Engineer: The binder covers a mostly helical surface of 6,7-dimethyl-8-ribityllumazine synthase from Nitrososphaerota, where arginines and lysines mix with hydrophobic side chains.

The target is MKIAIVVAEFNQKITSRMYDVALETAKKLNLDVIHTSNVPGIFDMPLVIDKLLQRSDVDAVVTLGAVIKGQTKHDEVIAHSTARNIAKLSVKHQKPVSLGISGPGMQVRQAYARIRPVSENAVNAVFKVHNEIKEIEK

The starting 67-residue minibinder is SIEDELARLFLQLDPDGRYTQAFFEDVDDVEGLTPEERERMRALKDEPEYRALAARIIELEREREAQ

Structure prediction before any mutation:
Amino acid sequence: MKIAIVVAEFNQKITSRMYDVALETAKKLNLDVIHTSNVPGIFDMPLVIDKLLQRSDVDAVVTLGAVIKGQTKHDEVIAHSTARNIAKLSVKHQKPVSLGISGPGMQVRQAYARIRPVSENAVNAVFKVHNEIKEIEK
Amino acid sequence: SIEDELARLFLQLDPDGRYTQAFFEDVDDVEGLTPEERERMRALKDEPEYRALAARIIELEREREAQ
Repeated sequence: MKIAIVVAEFNQKITSRMYDVALETAKKLNLDVIHTSNVPGIFDMPLVIDKLLQRSDVDAVVTLGAVIKGQTKHDEVIAHSTARNIAKLSVKHQKPVSLGISGPGMQVRQAYARIRPVSENAVNAVFKVHNEIKEIEK
Repeated sequence: SIEDELARLFLQLDPDGRYTQAFFEDVDDVEGLTPEERERMRALKDEPEYRALAARIIELEREREAQ
């Protein structure tokens, strides 16, 4: 299974560690990370995801981001809009896209506490959904 | 910066990121820990070094929110 990872640069101290955990988890699951895209913020993910999903060698996309309370005035709107667009892109291309985006509205302690569980779950989710689709198509 | 110092302190506190929640909350409220991990975390969070790290993190978090 070949995956791409899309990582937000916003909150890079957190998202760089999320990326390291995602690579670790992908290795444990024997997933091939064939591409890594860095984007300024989560709002910039949908176009990049759409391009990655068009590639025949990309089976799934994992997104990684963190939205901490008090950093932007429109955190909740941006987070909800991005999640909806990601879900639409997943169905459009018939390929898993996981939401490894923590927040919105979290404190700094919560953002750091969630690095590992959010990142591991995002990689596990594309693995599990990919295998479930294969079962359905049997 | 406050963000840089927070990043260093969290990495020092819990390099693996597996136990971060346990340092700031009741260990029994943390999901996914084995009984052995819970006992280890109860002991670690009471050690003076880890208490000081957790206290410093909380202090910096408050300073960040006051800006």

Analyst: The structures and binding effects are all computed, not measured, and may be mistaken. Residues belong to the binder unless we call them the target's.

Engineer: What does Asp16Glu+Arg18Gln do? Loop residue Asp16 has a backbone hydrogen bond with target Arg116, which Arg18 only grazes.

Analyst: The prediction is level, so the start remains the working design. Glu16 keeps the bond, plausibly because it needs no particular side chain. Added contacts from Gly17 and Gln21 bring no evident benefit.

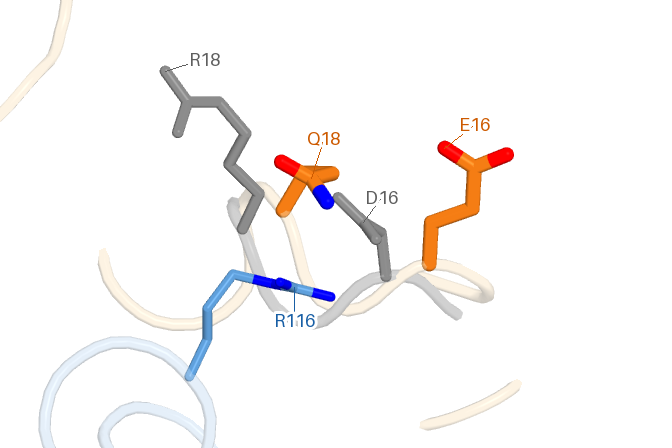
Asp16Glu+Arg18Gln beside target Arg116, with old side chains gray, new ones orange and target residues blue. These views use one predicted model apiece and draw its polar contacts as dashes; only those that persist from model to model count as bonds in the text.

Engineer: And Phe10Arg+Arg64Lys? Phe10, in helix 1, rests against target Arg109 and Tyr112, and Arg64, in helix 4, against target Val108.

Analyst: Computed binding goes down sharply, with no reliable pose. Replacing an aromatic ring with positive charge beside a target arginine is a likely cause, though Lys64 may contribute.

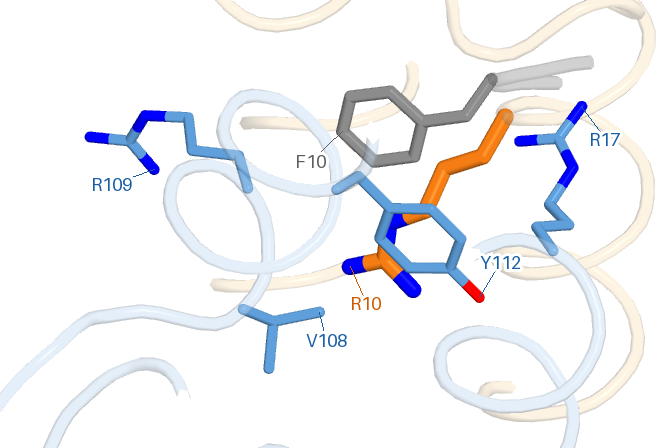
Phe10Arg among target Arg17, Val108, Arg109 and Tyr112.

Engineer: What about Phe10Asp+Pro15Ala? That changes the same ring and a loop proline with a backbone hydrogen bond to target Arg17.

Analyst: This candidate scores far below the working design, and its placement is uncertain. Negative charge may be no substitute for the ring's packing, and losing proline could loosen the loop.

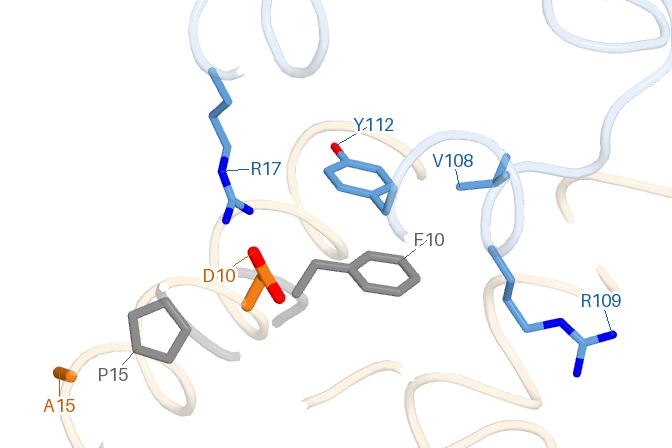
Phe10Asp+Pro15Ala overlaid on the earlier pose, near target Arg17, Arg109 and Tyr112.

Engineer: In Glu3Met+Asp16Trp, Glu3 of helix 1 starts out brushing target Tyr112, while Asp16 has its backbone bond. What happens?

Analyst: Computed binding hardly moves. Met3 and Leu6 meet target Val108, and Trp16 keeps the bond. Asp4 loses its salt bridge to target Lys13, perhaps offsetting the added packing.

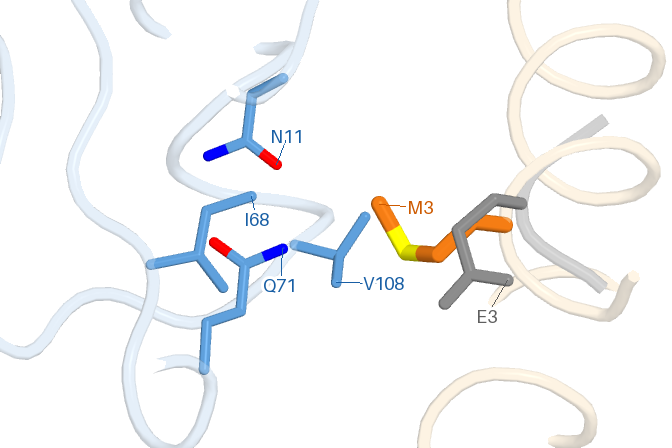
Glu3Met near target Ile68, Gln71 and Val108.

Engineer: How does Thr20Tyr+Glu61Asp fare? Thr20, in helix 2, touches target Ala113, and Glu61, in helix 4, salt-bridges target Arg109 and hydrogen-bonds its backbone.

Analyst: It comes out about even and isn't kept. Tyr20 reaches target Arg17 and Tyr112, Asp61 preserves the bridge, and Glu65 engages target Lys69 and Gln107. Losing Asp16's backbone bond may counter those gains.

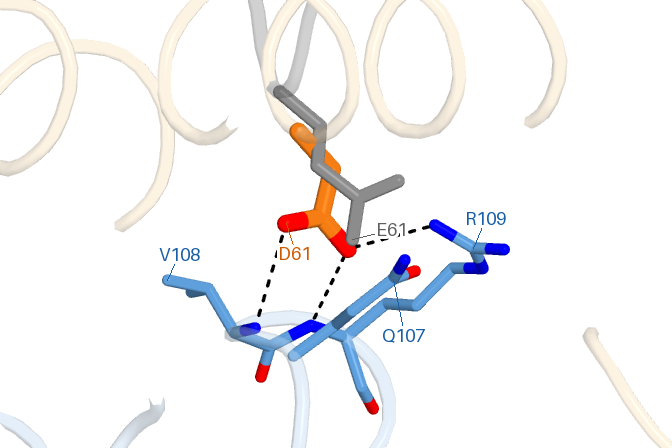
Glu61Asp beside target Gln107, Val108 and Arg109.

Engineer: Take Asp14Glu+Phe24Tyr. Loop residue Asp14 has a backbone hydrogen bond with target Arg17, and Phe24, in helix 2, leans on target Arg109.

Analyst: The predicted effect is strongly negative, leaving no dependable pose. The longer acid might distort the loop, or the added hydroxyl might fit poorly.

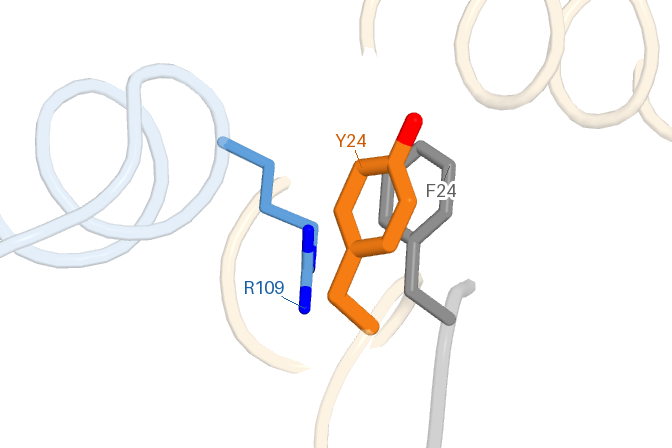
Phe24Tyr beside target Arg109.

Engineer: What of Leu6Phe+Gly17Leu? Leu6, in helix 1, skims target Val108 and Tyr112, and the loop's Gly17 scarcely reaches target Arg17 and Arg116.

Analyst: It comes out ahead in the prediction and becomes the working design. Phe6 covers target Val108, while Leu17 lies against target Arg17 and Ile115 and forms a backbone bond with target Arg116. Glu65 also bonds to target Gln107. Both larger side chains probably bury more nonpolar surface, so neither gets sole credit.

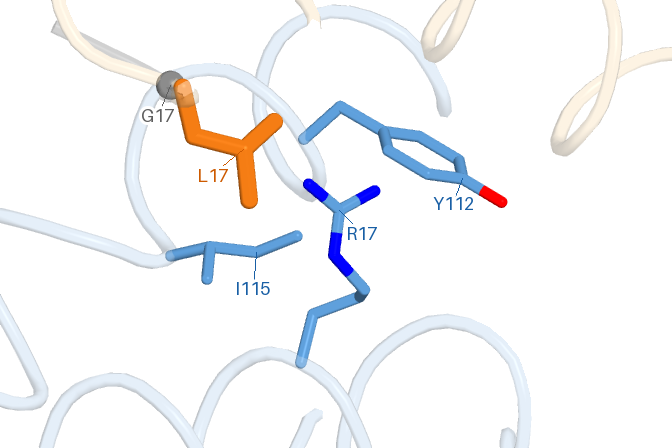
Gly17Leu among target Arg17, Tyr112 and Ile115.

Engineer: And Thr20Tyr+Arg64Lys? Thr20 now touches target Tyr112 and Ala113, while Arg64 meets target Val108 and hydrogen-bonds the backbone of target Lys69.

Analyst: It falls far behind in the prediction, with no trustworthy pose. Tyr20 is tolerated in an earlier candidate, whereas Lys64 features in two steep drops, suggesting that arginine's reach and hydrogen bonding matter.

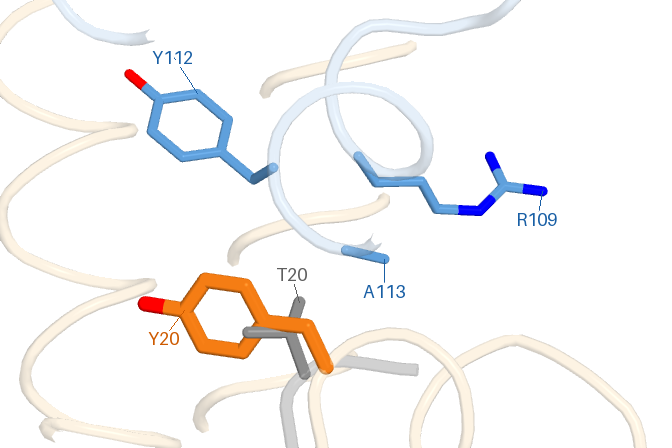
Thr20Tyr near target Arg109, Tyr112 and Ala113.

Engineer: Consider Phe10His+Arg64Glu, changing the ring against target Arg109 and Tyr112 and the arginine against target Val108.

Analyst: Computed binding drops steeply, and no pose is convincing. Histidine is smaller and more polar than phenylalanine, and glutamate cannot donate arginine's hydrogen bonds. Either could be responsible.

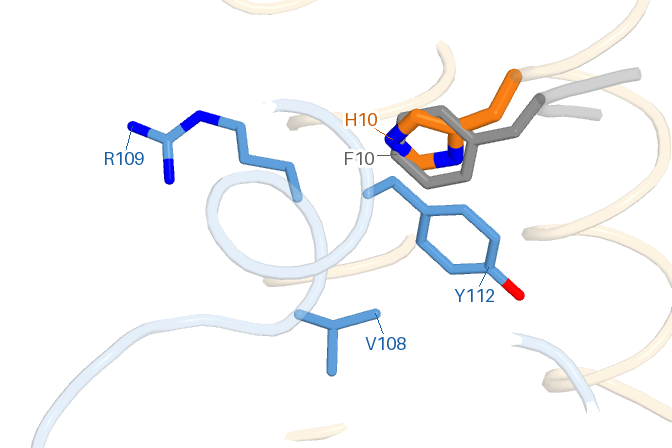
Phe10His among target Val108, Arg109 and Tyr112.

Engineer: What about Asp16Tyr+Leu17Met? Both old residues have backbone bonds with target Arg116, and Leu17 contacts target Arg17 and Ile115.

Analyst: The candidate scores below the working design. All those contacts persist, so they don't explain the decline.

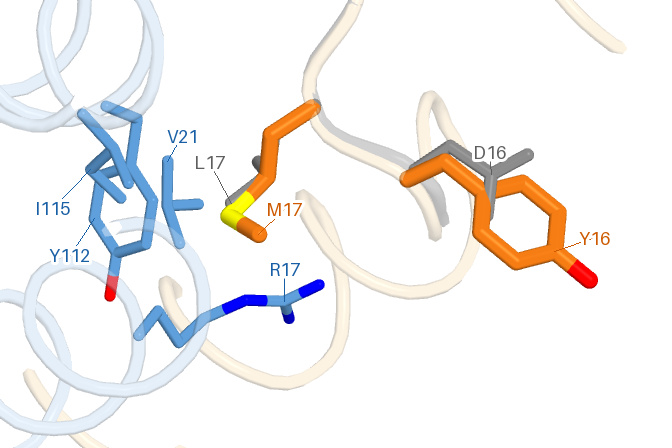
Asp16Tyr+Leu17Met near target Arg17, Val21, Tyr112 and Ile115.

Engineer: How about Arg18Asp+Glu61Arg? Arg18 now lies against target Arg116 despite their like charges, and Glu61 pairs with target Arg109.

Analyst: The predicted effect is large and negative, with the pose unresolved. Asp18 should relieve repulsion, but Arg61 probably turns a salt bridge into a charge clash.

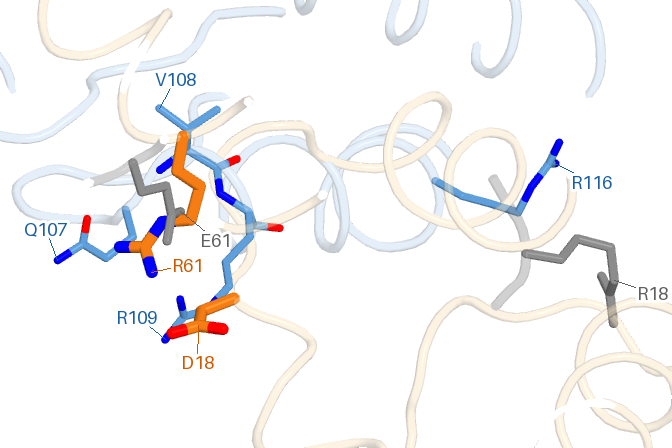
Arg18Asp+Glu61Arg overlaid on the earlier pose, near target Arg109 and Arg116.

Engineer: And Gln12Arg+Gln21Glu? Gln12, in helix 1, has no consistent target contact, and Gln21, in helix 2, grazes target Ala113.

Analyst: Computed binding goes up, and both mutations carry forward. Neither adds a contact, though Phe10 gains target Val108 and Pro15 loses its backbone bond. The contacts offer no clear explanation, but Glu21 may suit the positively charged surface.

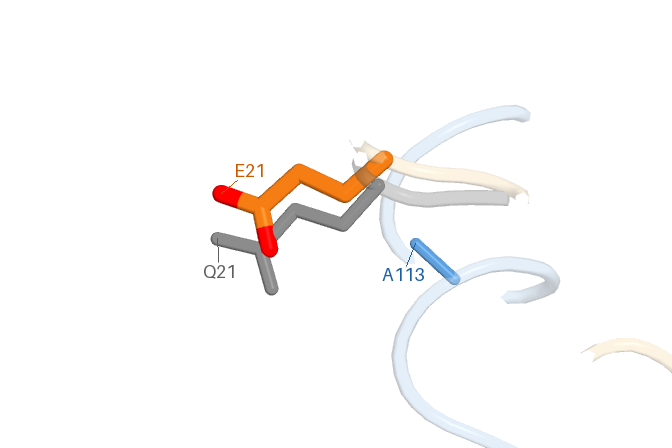
Gln21Glu beside target Ala113.

Engineer: What does Asp4Ala+Thr20Leu do? Asp4, in helix 1, salt-bridges target Lys13, and Thr20 sits against target Tyr112 and Ala113.

Analyst: It scores far below the working design. Leu20 keeps both neighbours, but Ala4 hardly reaches the lysine, making the lost bridge the likelier cause.

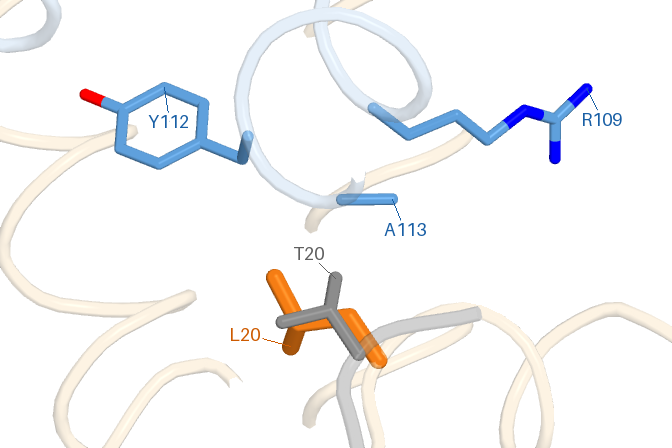
Thr20Leu near target Arg109, Tyr112 and Ala113.

Engineer: And Thr20Ile+Leu44Lys? Thr20 has those same contacts, while Leu44, in helix 3, has no stable partner on the target.

Analyst: The predicted effect is positive, making this the working design. Ile20 still meets target Tyr112 and Ala113, perhaps benefiting from threonine's branched shape without its hydroxyl. Lys44 makes no lasting contact, but could contribute indirectly.

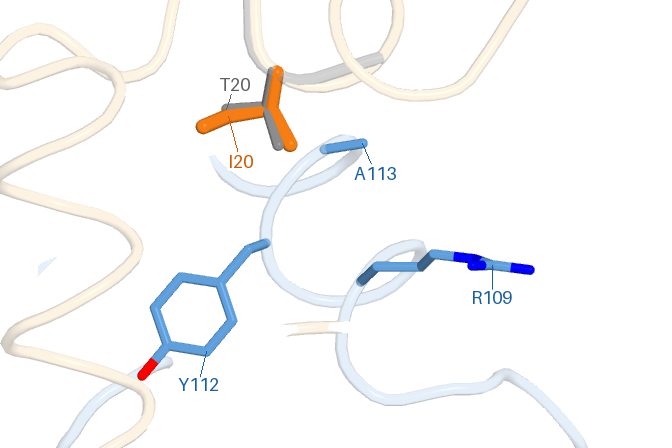
Thr20Ile near target Arg109, Tyr112 and Ala113.

Engineer: Take Leu11Tyr+Glu61Arg. Leu11, in helix 1, touches target Arg17, and Glu61 still bridges to target Arg109.

Analyst: This comes out far behind in the prediction, without a settled pose. Arg61 again suggests charge repulsion, although the bulkier Tyr11 could also crowd the interface.

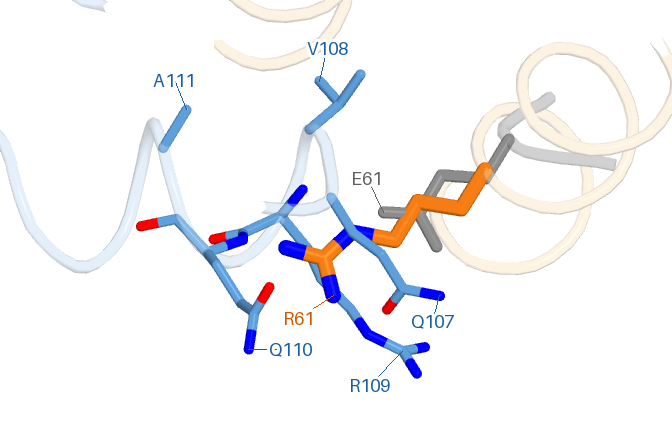
Glu61Arg near target Gln107, Val108 and Arg109.

Engineer: What about Asp4Arg+Leu17Tyr, replacing the partner of target Lys13 and the leucine against target Arg17 and Ile115?

Analyst: Computed binding goes far down, and the placement is unreliable. Arg4 probably repels the lysine, and tyrosine may be too large for leucine's spot.

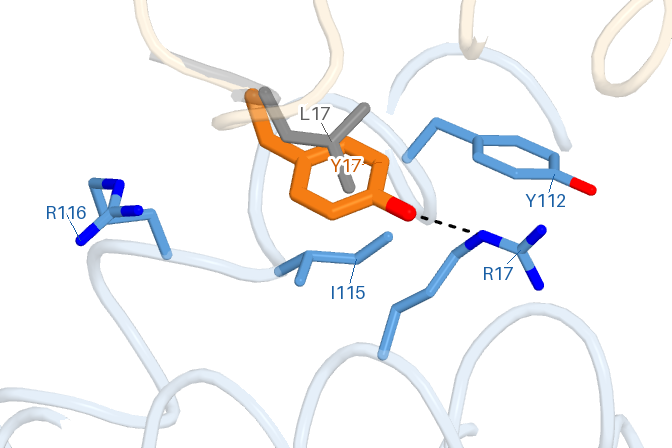
Leu17Tyr among target Arg17, Tyr112, Ile115 and Arg116.

Engineer: How does Leu17Asp+Ile20Tyr fare? Leu17 covers target Arg17 and Ile115, and Ile20 covers target Tyr112 and Ala113.

Analyst: It scores far below the working design, with no credible pose. Aspartate could pair with arginine but probably sacrifices hydrophobic packing. Tyr20's share is unclear, given its mixed results.

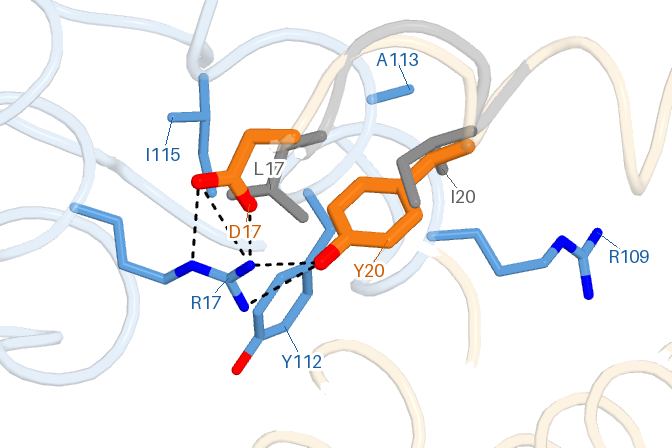
Leu17Asp+Ile20Tyr near target Arg17, Tyr112, Ala113 and Ile115.

Engineer: And Asp4Ala+Glu21Tyr? Asp4 pairs with target Lys13, while Glu21 just brushes target Ala113.

Analyst: The predicted effect is heavily negative, and the pose is uncertain. Another drop with Ala4 points to the salt bridge, though Tyr21 also removes negative charge and adds bulk.

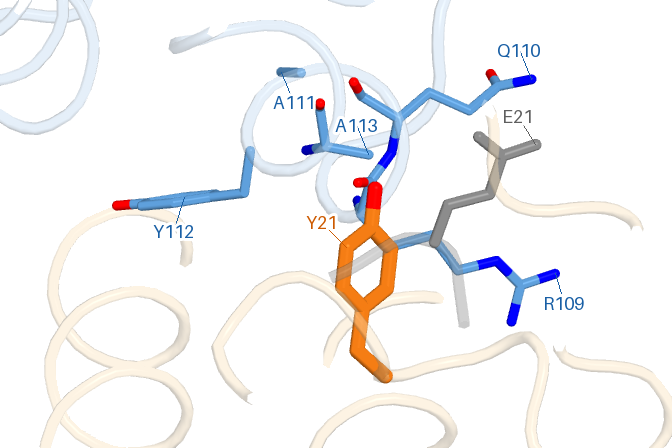
Glu21Tyr overlaid on the earlier pose, near target Arg109, Tyr112 and Ala113.

Engineer: Which design is best overall?

Analyst: The one carrying Leu6Phe+Gln12Arg+Gly17Leu+Thr20Ile+Gln21Glu+Leu44Lys comes out far ahead of the start in the prediction, with a confidently modelled interface.

Its sequence is SIEDEFARLFLRLDPDLRYIEAFFEDVDDVEGLTPEERERMRAKKDEPEYRALAARIIELEREREAQ

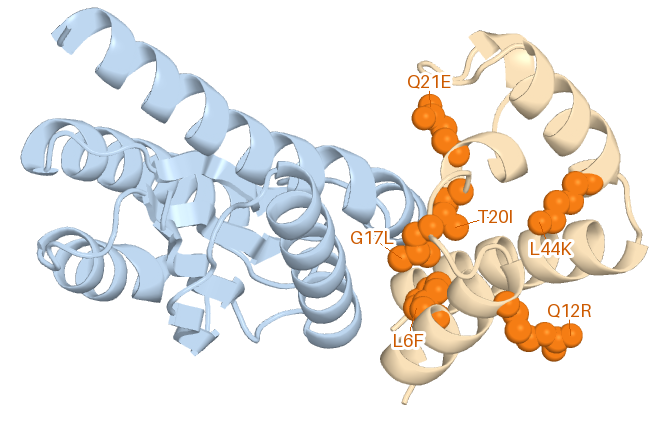
The final complex, with the target pale blue, the binder pale orange and the changed side chains as orange spheres.

Engineer: What does this target want from a binder?

Analyst: The predictions favor hydrophobic packing: aromatic Phe6, Phe10 and Phe24 across target Val108, Arg109 and Tyr112, aliphatic Leu11 and Leu17 against target Arg17, and Ile20 over target Tyr112 and Ala113. Around these, they favor acids at positions 4 and 61, facing target Lys13 and Arg109, and Arg64 reaching the backbone of target Lys69. Position 16 keeps its backbone bond with varied side chains.

Because the mutations come in pairs, individual effects remain inferences. Still, the predictions argue against polar or charged residues at 10, replacing Leu17 or Arg64, removing the acid at 4, and putting positive charge at 4 or 61.